Biochemist: The target is a PAS domain-containing protein from Skermanella aerolata, and the sequence here may be just one domain of it.
Target sequence: MLSYRTDVVSGLFEQAEHVCLPDSPLRSATASRLRDWWWREAERGLPRKQRFDVLEHFDAAPDLFLVEVLPDDEFRTRLIGEHAKAHVEAGRLGAVLRWNDPQAFRQVLWRYYNRVVTERCPMMCVGDVHYAATKSRLYEGLDCPLSTDGTHVTHILGVLTVF
Starting binder, 65 residues: MTVEEFIERMMAVPEIRDLSIEEKKRVVFAEAKKLGLFTDDGDESLLTEEQAQKLVDLYDKKLGE

Predicted starting complex, target first:
């Protein structure tokens, strides 16, 4: 029976990250539009989750993530778009991500999300999506801090593009 | 997917034109859940009631044409 279990276990293996400034180049058009929205909103303070209008970004909807910022610098992915699901590791949805995750690539992810929170500005990243066996694809991520209360970063809204 | 493609998925739902506005909103949320925009218990969402109403309005407009 184990021989029929799918071994298509995706994982995002980050190679580089940096702050995403208003003019930082992004390869993805949907990421570029989300970056532009975020920086426009930032003119009035920490952008509010409630002000994000998914209908204005509906073509990106299958590629979006929504991550909840938990107490004690932990994170939980609450939503994953239907296309994005194909590229992430099993168990990403709903699992708590901690600084000391047993898997190294998830420790890198924790540090990346922690920077989004502490910098209070978008981060962008590039890396490889690993599939079973020898298959991999390049990805670009944009991850934006959002607030429900205007003061604390309560969520991270991300978009994933795979090339 | 586009908003238009989403509306087409709504048009495939049986007897949708006979539903009340509130029932149509529930269909919108069910379809949005398939996209990953809404948790089962509704405690996290990227689709608001206002946005769901906009989608219902677009659907009704398309039916009237």
């Amino acid at each position: 029976m184990l021989s029929y279990r799918t071994d298509v276990v995706s994982g995002l293996f980050e190679q580089a990250e940096h702050v995403c400034l208003p003019d930082s180049p992004l390869r993805s058009a949907t990421a570029s539009r989300l970056r532009d929205w975020w920086w426009r909103e930032a003119e009035r303070g920490l952008p509010r989750k409630q002000r994000f209008d998914v209908l204005e970004h509906f073509d990106a909807a299958p590629d979006l993530f929504l991550v909840e910022v938990l107490p004690d610098d932990e994170f939980r992915t609450r939503l994953i778009g239907e296309h994005a699901k194909a590229h992430v590791e099993a168990g990403r949805l709903g699992a708590v991500l901690r600084w000391n995750d047993p898997q190294a690539f998830r420790q890198v992810l924790w540090r990346y999300y922690n920077r989004v929170v502490t910098e209070r500005c978008p981060m962008m990243c590039v890396g490889d999506v690993h599939y079973a066996a020898t298959k991999s694809r390049l990805y670009e991520g944009l991850d934006c801090p959002l607030s429900t209360d205007g003061t604390h970063v309560t969520h991270i809204l991300g978009v994933l593009t795979v090339f | 997917m586009t908003v238009e493609e989403f509306i087409e998925r709504m048009m495939a739902v049986p007897e949708i034109r006979d539903l009340s506005i509130e029932e149509k909103k529930r269909v919108v949320f069910a379809e949005a859940k398939k996209l990953g925009l809404f948790t089962d218990d509704g405690d996290e969402s990227l689709l608001t009631e206002e946005q769901a109403q906009k989608l219902v309005d677009l659907y009704d407009k398309k039916l009237g044409e």
Nothing here has been measured in a lab: the structures are modelled, and each effect is called from a structure prediction model's interface score. The starting design is the first incumbent. What does Lys54→Arg do, in the binder's helix 4?

Structural biologist: It scores level with the incumbent, so Lys54 stays. The binder's Lys54 lies against the target's Leu55. Arg54 keeps that contact and adds a salt bridge with the target's Asp53. Both side chains are long and positively charged, which may be why the swap changes so little.

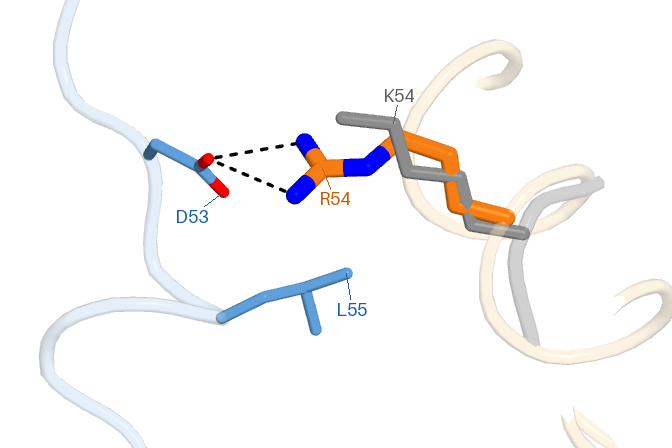
Close-up of Lys54→Arg, with the old side chain in gray, the new one in orange and the target's Asp53 and Leu55 in blue. In every panel, a dashed line is a polar contact in that particular model; the text goes by what most predictions agree on, which may be fewer bonds.

Biochemist: One residue along in helix 4, Leu55→Tyr trades an aliphatic side chain for a larger aromatic one with a hydroxyl. How does it rank?

Structural biologist: Far lower than the incumbent, which keeps Leu55. The binder's Leu55 rests against the target's own Leu55, one greasy side chain on another. With Tyr55 the model settles on no trustworthy placement, so no new contacts can be read. Tyrosine's extra bulk or its polar hydroxyl may suit this spot poorly.

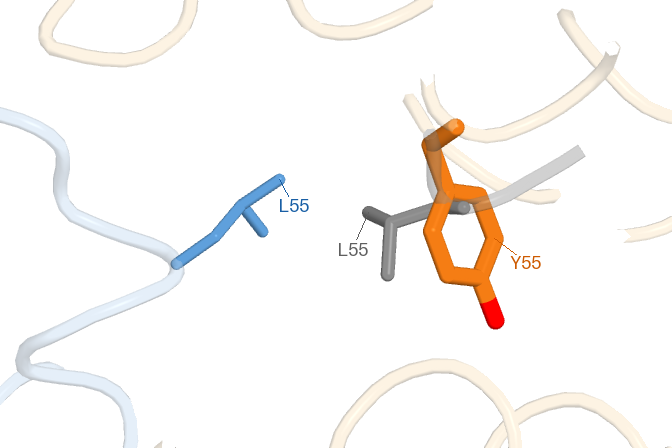
Close-up of Leu55→Tyr beside the target's Leu55.

Biochemist: Now a loop position. Asp41→Trp replaces a small negative charge with a big aromatic ring. Does it help?

Structural biologist: It is expected to make almost no difference, and the incumbent is unchanged. Asp41 has no lasting contact with the target here. Trp41 gains several: its backbone hydrogen-bonds to the target's Arg78, and it lies against Arg78, Leu93 and Gly94. Elsewhere, though, the binder's Leu35 loses its backbone hydrogen bond with the target's Glu82, and the binder's Asp43 loses its salt bridge with Arg78. The gains and losses may roughly cancel.

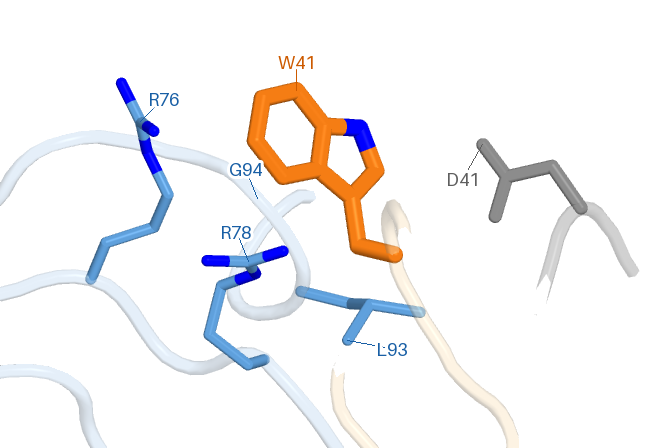
Close-up of Asp41→Trp, the old binder laid onto the new pose, with the target's Arg76, Arg78, Leu93 and Gly94.

Biochemist: Next, a pair: Leu35→Gln in helix 3 plus Leu55→Glu in helix 4. Both put polar groups where leucines were.

Structural biologist: The pair is predicted to weaken binding severely, and neither swap is kept. In the incumbent, the binder's Leu35 covers the target's Phe58 and shares a backbone hydrogen bond with Glu82, while the binder's Leu55 meets the target's Leu55. The model finds no reliable pose for the variant. Polar side chains probably make poor partners for Phe58 and Leu55, but the pair can't say which swap matters more.

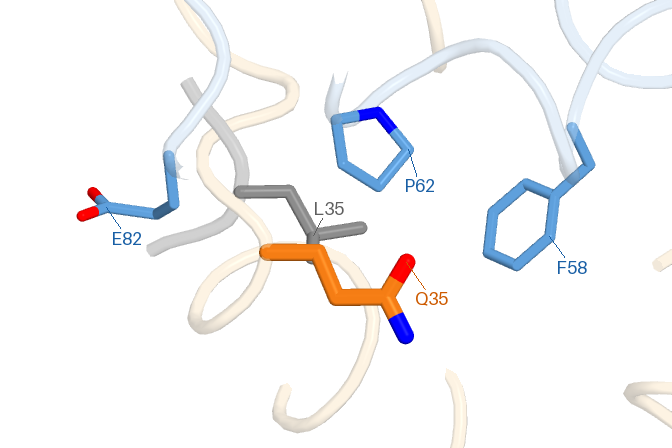
Close-up of Leu35→Gln from the paired variant, with the target's Phe58, Pro62 and Glu82.

Biochemist: Leu47→Gln sits in the loop leading into helix 4. Is that position more forgiving?

Structural biologist: No, the variant scores far below the incumbent, and Leu47 remains. That is striking, because Leu47 only grazes the target's Val54 and Leu55. The pose with Gln47 is too uncertain to interpret. Such light contact doesn't account for so large a drop.

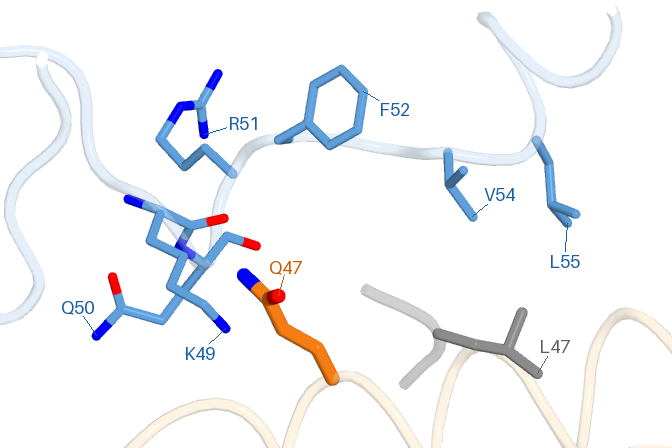
Close-up of Leu47→Gln, the variant laid onto the earlier design's pose, with the target's Lys49 to Phe52, Val54 and Leu55.

Biochemist: Another pair: Thr2→Gln near the start of the chain, plus Gln51→Phe in helix 4. What is the forecast?

Structural biologist: It is expected to hurt badly, so both original residues stay. Thr2 has only a glancing contact with the target's Phe58. Gln51 does more, hydrogen-bonding to the target's Asp53 and lying against Asp53 and Leu55. No dependable pose emerges for the variant. Phenylalanine's side chain cannot hydrogen-bond to Asp53, which may contribute, though the pair doesn't separate the two swaps.

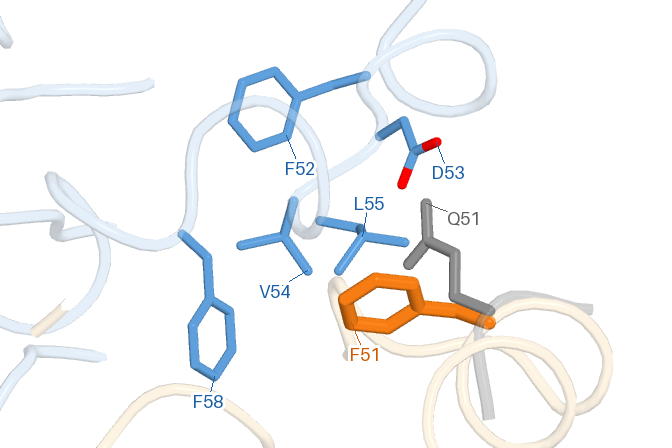
Close-up of Gln51→Phe from the variant that also carries Thr2→Gln, with the target's Phe52 to Leu55 and Phe58.

Biochemist: Lys34→Leu, in helix 3, removes a positive charge and adds a greasy side chain. Up or down?

Structural biologist: Down: it ranks plainly lower, though not disastrously so, and Lys34 stays. Lys34 lightly brushes the target's Glu82, and Leu34 has no lasting contact. The binder's Leu46 also loses its hold on the target's Leu66 and Leu157. Losing a positive charge near the negative Glu82 may be part of the cost.

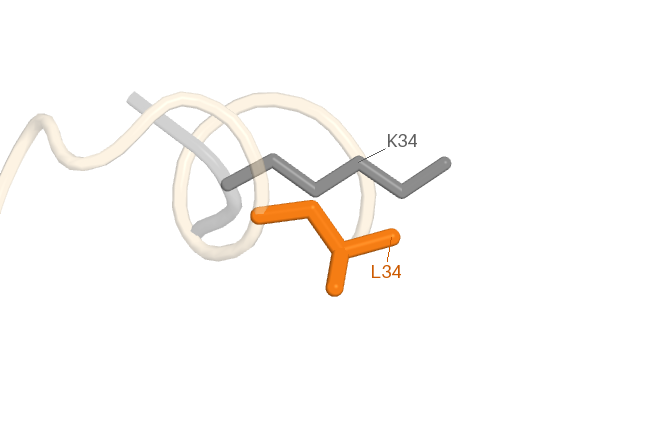
Close-up of Lys34→Leu, the old binder laid onto the new pose, with no target residue close enough to be drawn.

Biochemist: Back to helix 4 for Leu55→Arg, which brings length and a positive charge.

Structural biologist: The variant is predicted to bind far more weakly than the incumbent, so Leu55 is retained. It gives up the leucine that meets the target's Leu55, and the model offers no pose for Arg55 worth reading. A charged group is likely a poor match for that hydrophobic neighbor.

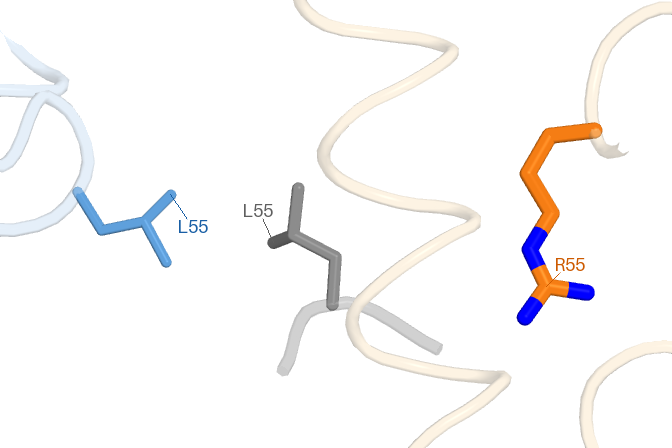
Close-up of Leu55→Arg, the variant laid onto the earlier design's pose, with the target's Leu55.

Biochemist: Then Val3→Glu in helix 1 plus Gln51→Phe in helix 4. One adds charge and the other removes polarity.

Structural biologist: This variant scores far below the incumbent, and neither swap is adopted. Val3 lies on the target's Phe58, while Gln51 hydrogen-bonds to Asp53 and touches Leu55. Neither new residue can be placed with confidence. A negative charge probably suits Phe58 badly, but Phe51 is present too, so the blame can't be divided.

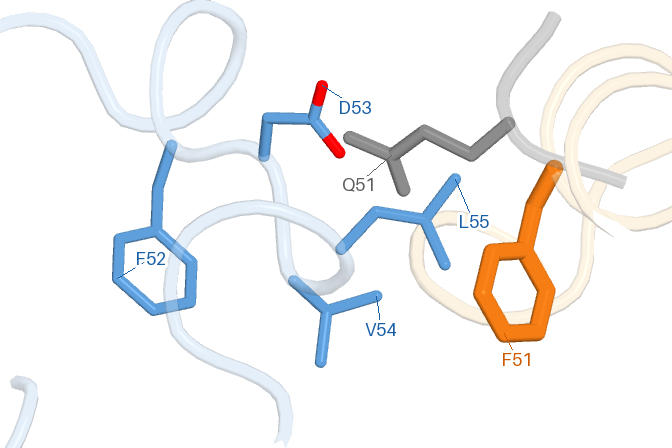
Close-up of Gln51→Phe from the variant that also carries Val3→Glu, with the target's Phe52, Asp53, Val54 and Leu55.

Biochemist: Val27→Ala is a modest trim in helix 3. Does shortening that side chain matter?

Structural biologist: It ranks clearly higher, so Ala27 is carried forward in a new incumbent. Yet neither Val27 nor Ala27 has a lasting contact with the target. The interface contacts don't explain the gain.

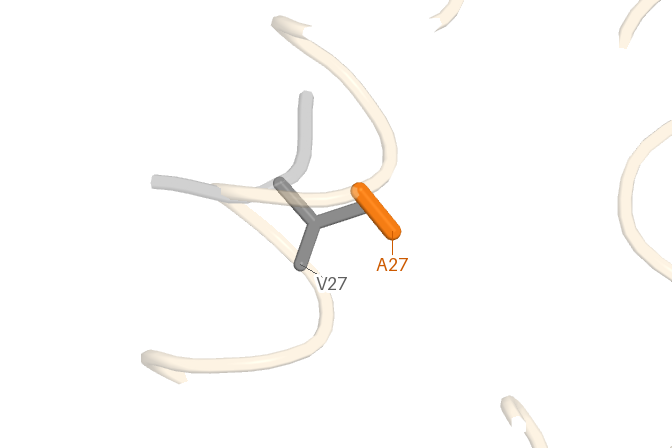
Close-up of Val27→Ala, with no target residue close enough to be drawn.

Biochemist: On that new incumbent, Thr39→Ser takes one methyl group off a loop residue. What follows?

Structural biologist: It is predicted to strengthen binding, by a plain margin, and Ser39 joins Ala27 in the incumbent. The contacts would not suggest it: Thr39 sits against the target's Arg78 and Leu79, and Ser39 only skims them. The reason for the gain stays open.

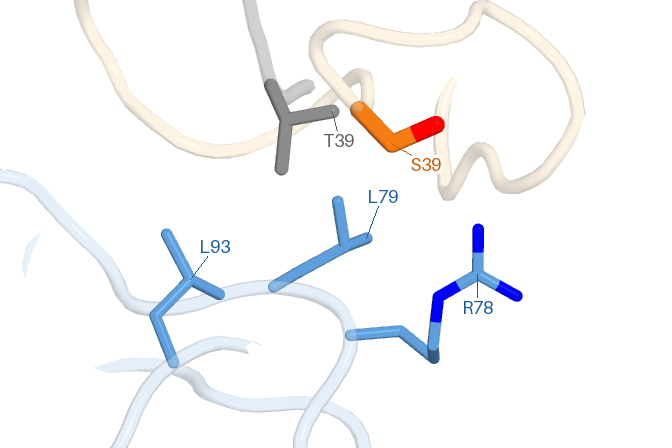
Close-up of Thr39→Ser, with the target's Arg78, Leu79 and Leu93.

Biochemist: Leu55→Glu now comes alone, without a change at position 35. How does it fare?

Structural biologist: Very poorly: it is expected to hurt about as drastically as the other swaps at this position, and Leu55 stays. The binder's leucine touches the target's Leu55, and the glutamate variant has no dependable pose. Glu55 alone is therefore enough for a large loss, likely because a charge sits badly against leucine. What Gln35 added to the earlier pair is still unknown.

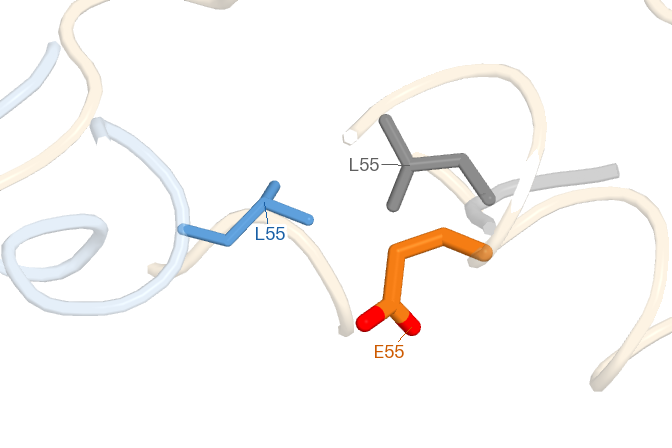
Close-up of Leu55→Glu, the variant laid onto the earlier design's pose, with the target's Leu55.

Biochemist: Glu44→Gln, in the loop before helix 4, keeps nearly the same shape but drops the charge. Is shape enough?

Structural biologist: Apparently not, as the variant ranks far lower and Glu44 is kept. In the incumbent, Glu44 forms a salt bridge with the target's Lys49, hydrogen-bonds to His155 and lies along Leu66, Arg78 and Leu79. Gln44 retains only the contact with Arg78. Being neutral, glutamine can't form the salt bridge with Lys49, which probably accounts for part of the loss.

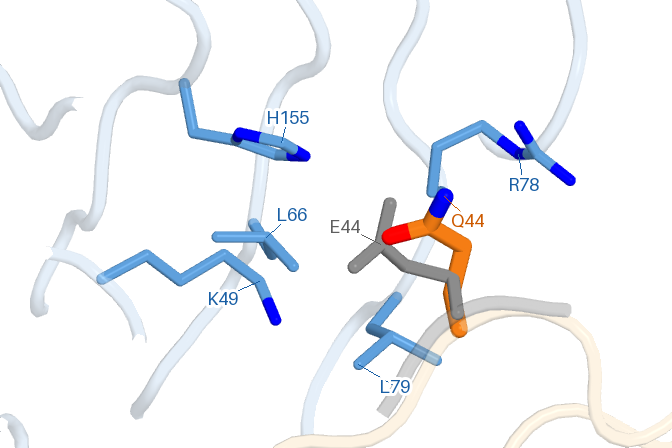
Close-up of Glu44→Gln, with the target's Lys49, Leu66, Arg78, Leu79 and His155.

Biochemist: Gln51→Trp tests a large aromatic at that helix 4 position, this time with no partner swap.

Structural biologist: It scores far below the incumbent, and Gln51 stays. Gln51 hydrogen-bonds to the target's Asp53 and rests on Leu55; Trp51 yields no pose to trust. Here a bulky aromatic at position 51 is costly by itself, perhaps because it fits poorly beside the charged Asp53. That makes Phe51 a plausible culprit in the two earlier pairs, without proving it.

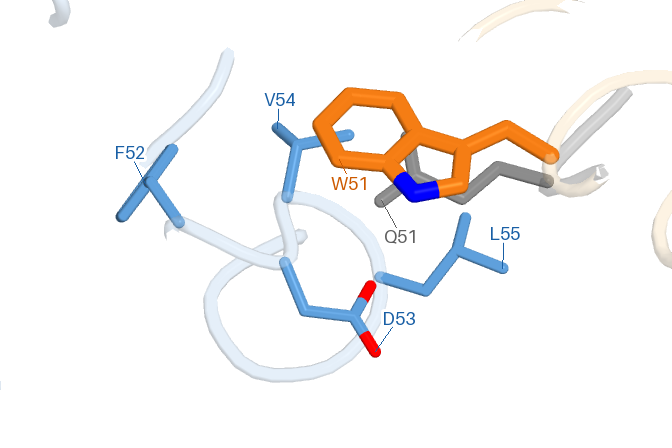
Close-up of Gln51→Trp, the variant laid onto the earlier design's pose, with the target's Phe52, Asp53, Val54 and Leu55.

Biochemist: Asp18→Glu, in helix 2, keeps the negative charge and lengthens the side chain. Any effect?

Structural biologist: Practically none is predicted, and Asp18 remains. Neither residue makes a lasting contact with the target, and the charge is the same, so a flat result is unsurprising.

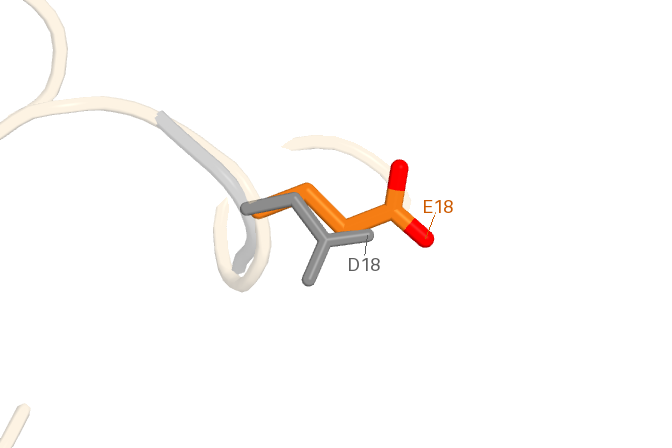
Close-up of Asp18→Glu, with no target residue close enough to be drawn.

Biochemist: What about Phe6→Leu in helix 1 plus Lys34→Arg in helix 3? Both look conservative.

Structural biologist: Even so, the pair is predicted to weaken binding greatly, and the incumbent keeps Phe6 and Lys34. Phe6 lies against the target's Phe58, and Lys34 just reaches Glu82. The variant's pose is too unsure to read. Losing an aromatic ring beside Phe58 may matter, but the two swaps aren't separated.

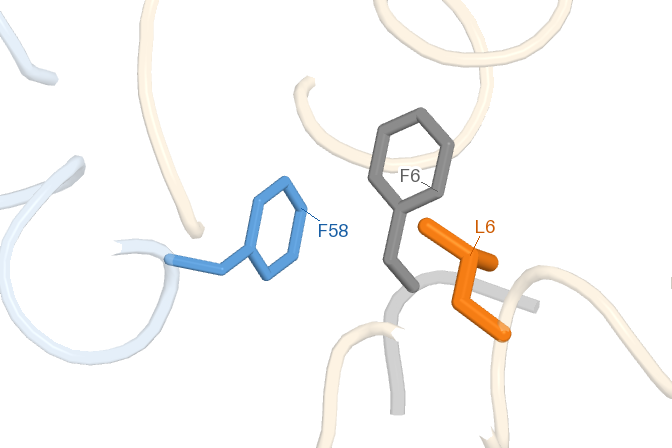
Close-up of Phe6→Leu from the variant that also carries Lys34→Arg, with the target's Phe58.

Biochemist: Leu35→Arg puts a positive charge in helix 3, near the target's Glu82. Does that pay?

Structural biologist: It doesn't: the variant ranks far below the incumbent, so Leu35 holds its place. Arg35 does form a salt bridge with Glu82 and keeps the backbone hydrogen bond to it. What disappears is Leu35's contact with the target's Phe58. The new charge pairing seemingly can't make up for that lost hydrophobic cover.

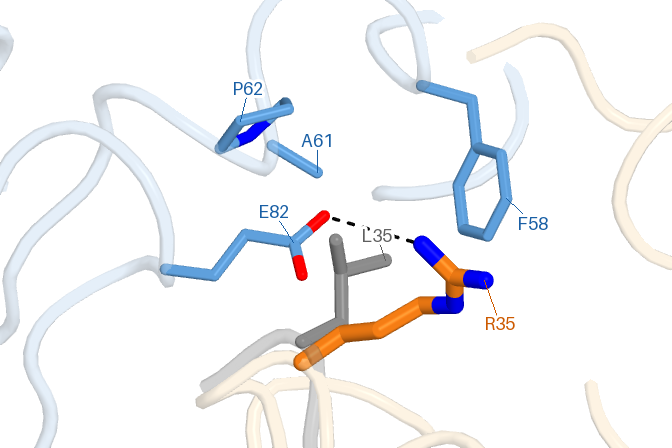
Close-up of Leu35→Arg, with the target's Phe58, Ala61, Pro62 and Glu82.

Biochemist: Phe38→Ile, in the loop after helix 3, is now combined with Lys54→Arg in helix 4. Where does the pair land?

Structural biologist: Clearly above the incumbent, so Ile38 and Arg54 both go forward with Ala27 and Ser39. Ile38 grazes the target's Leu79 much as Phe38 did. Arg54 keeps the contact with the target's Leu55 and gains a salt bridge with Asp53, as opposite charges can. One contact goes, between the binder's Leu46 and the target's Leu157. Arg54 alone made little difference in the starting design, but this background is different, so the credit can't be assigned.

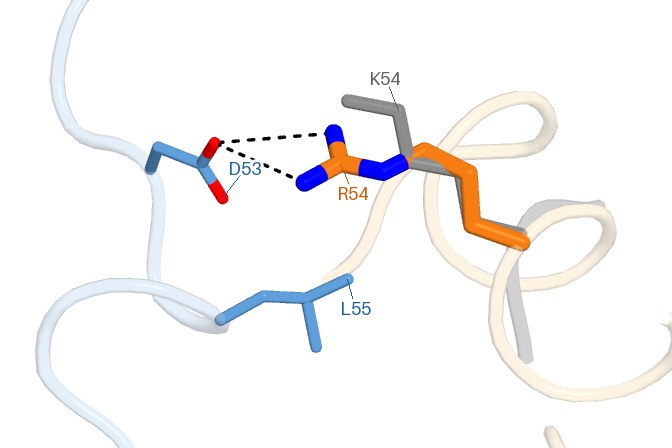
Close-up of Lys54→Arg from the variant that also carries Phe38→Ile, with the target's Asp53 and Leu55.

Biochemist: Leu35→Val shortens the side chain but keeps it hydrophobic. Is that tolerated?

Structural biologist: Yes, it scores on a par with the incumbent, which keeps Leu35. Leu35 covers the target's Phe58, Ala61, Pro62 and Glu82. Val35 still meets Ala61 and Pro62 and keeps the backbone hydrogen bond with Glu82, but loses the other two side-chain contacts. Staying hydrophobic may be what spares it.

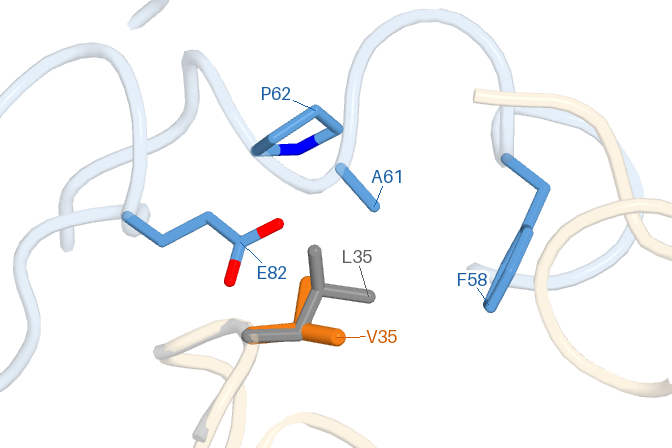
Close-up of Leu35→Val, with the target's Phe58, Ala61, Pro62 and Glu82.

Biochemist: Which design comes out best overall, and what separates it from the start?

Structural biologist: The best is the incumbent carrying Val27→Ala, Phe38→Ile, Thr39→Ser and Lys54→Arg. It ranks far above the starting design, and its modelled interface is confident.
Best design: MTVEEFIERMMAVPEIRDLSIEEKKRAVFAEAKKLGLISDDGDESLLTEEQAQRLVDLYDKKLGE

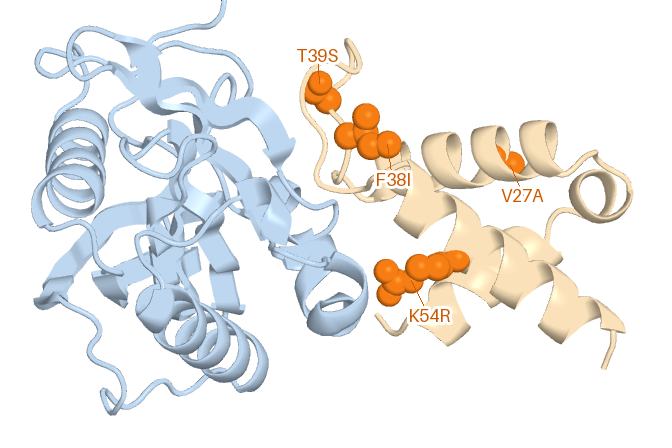
The whole final complex, target in pale blue and binder in pale orange, with the side chains that differ from the start as orange spheres.

Biochemist: So what does this target want from a binder?

Structural biologist: The predictions favor a greasy patch flanked by well-placed charges. Around the target's Phe58, they favor hydrophobic residues at binder positions 3, 6 and 35. Position 35 has the clearest support: valine is tolerated, arginine is not. The evidence at 3 and 6 comes only from pairs.

In helix 4, keep Leu55 against the target's Leu55, since tyrosine, arginine and glutamate all fare far worse. Keep Gln51 by Asp53 and avoid bulky aromatics there. Position 54 suits a long positive side chain, either lysine or arginine.

In the loops, Glu44 needs its charge, facing the target's Lys49. Leu47 is best left alone, though its contacts don't show why. Lys34 is preferable to leucine near Glu82.

Position 41 accepts aspartate or tryptophan, and position 18 aspartate or glutamate. Ala27 and Ser39 are favored for reasons the contacts don't reveal, a reminder that counting contacts alone can mislead.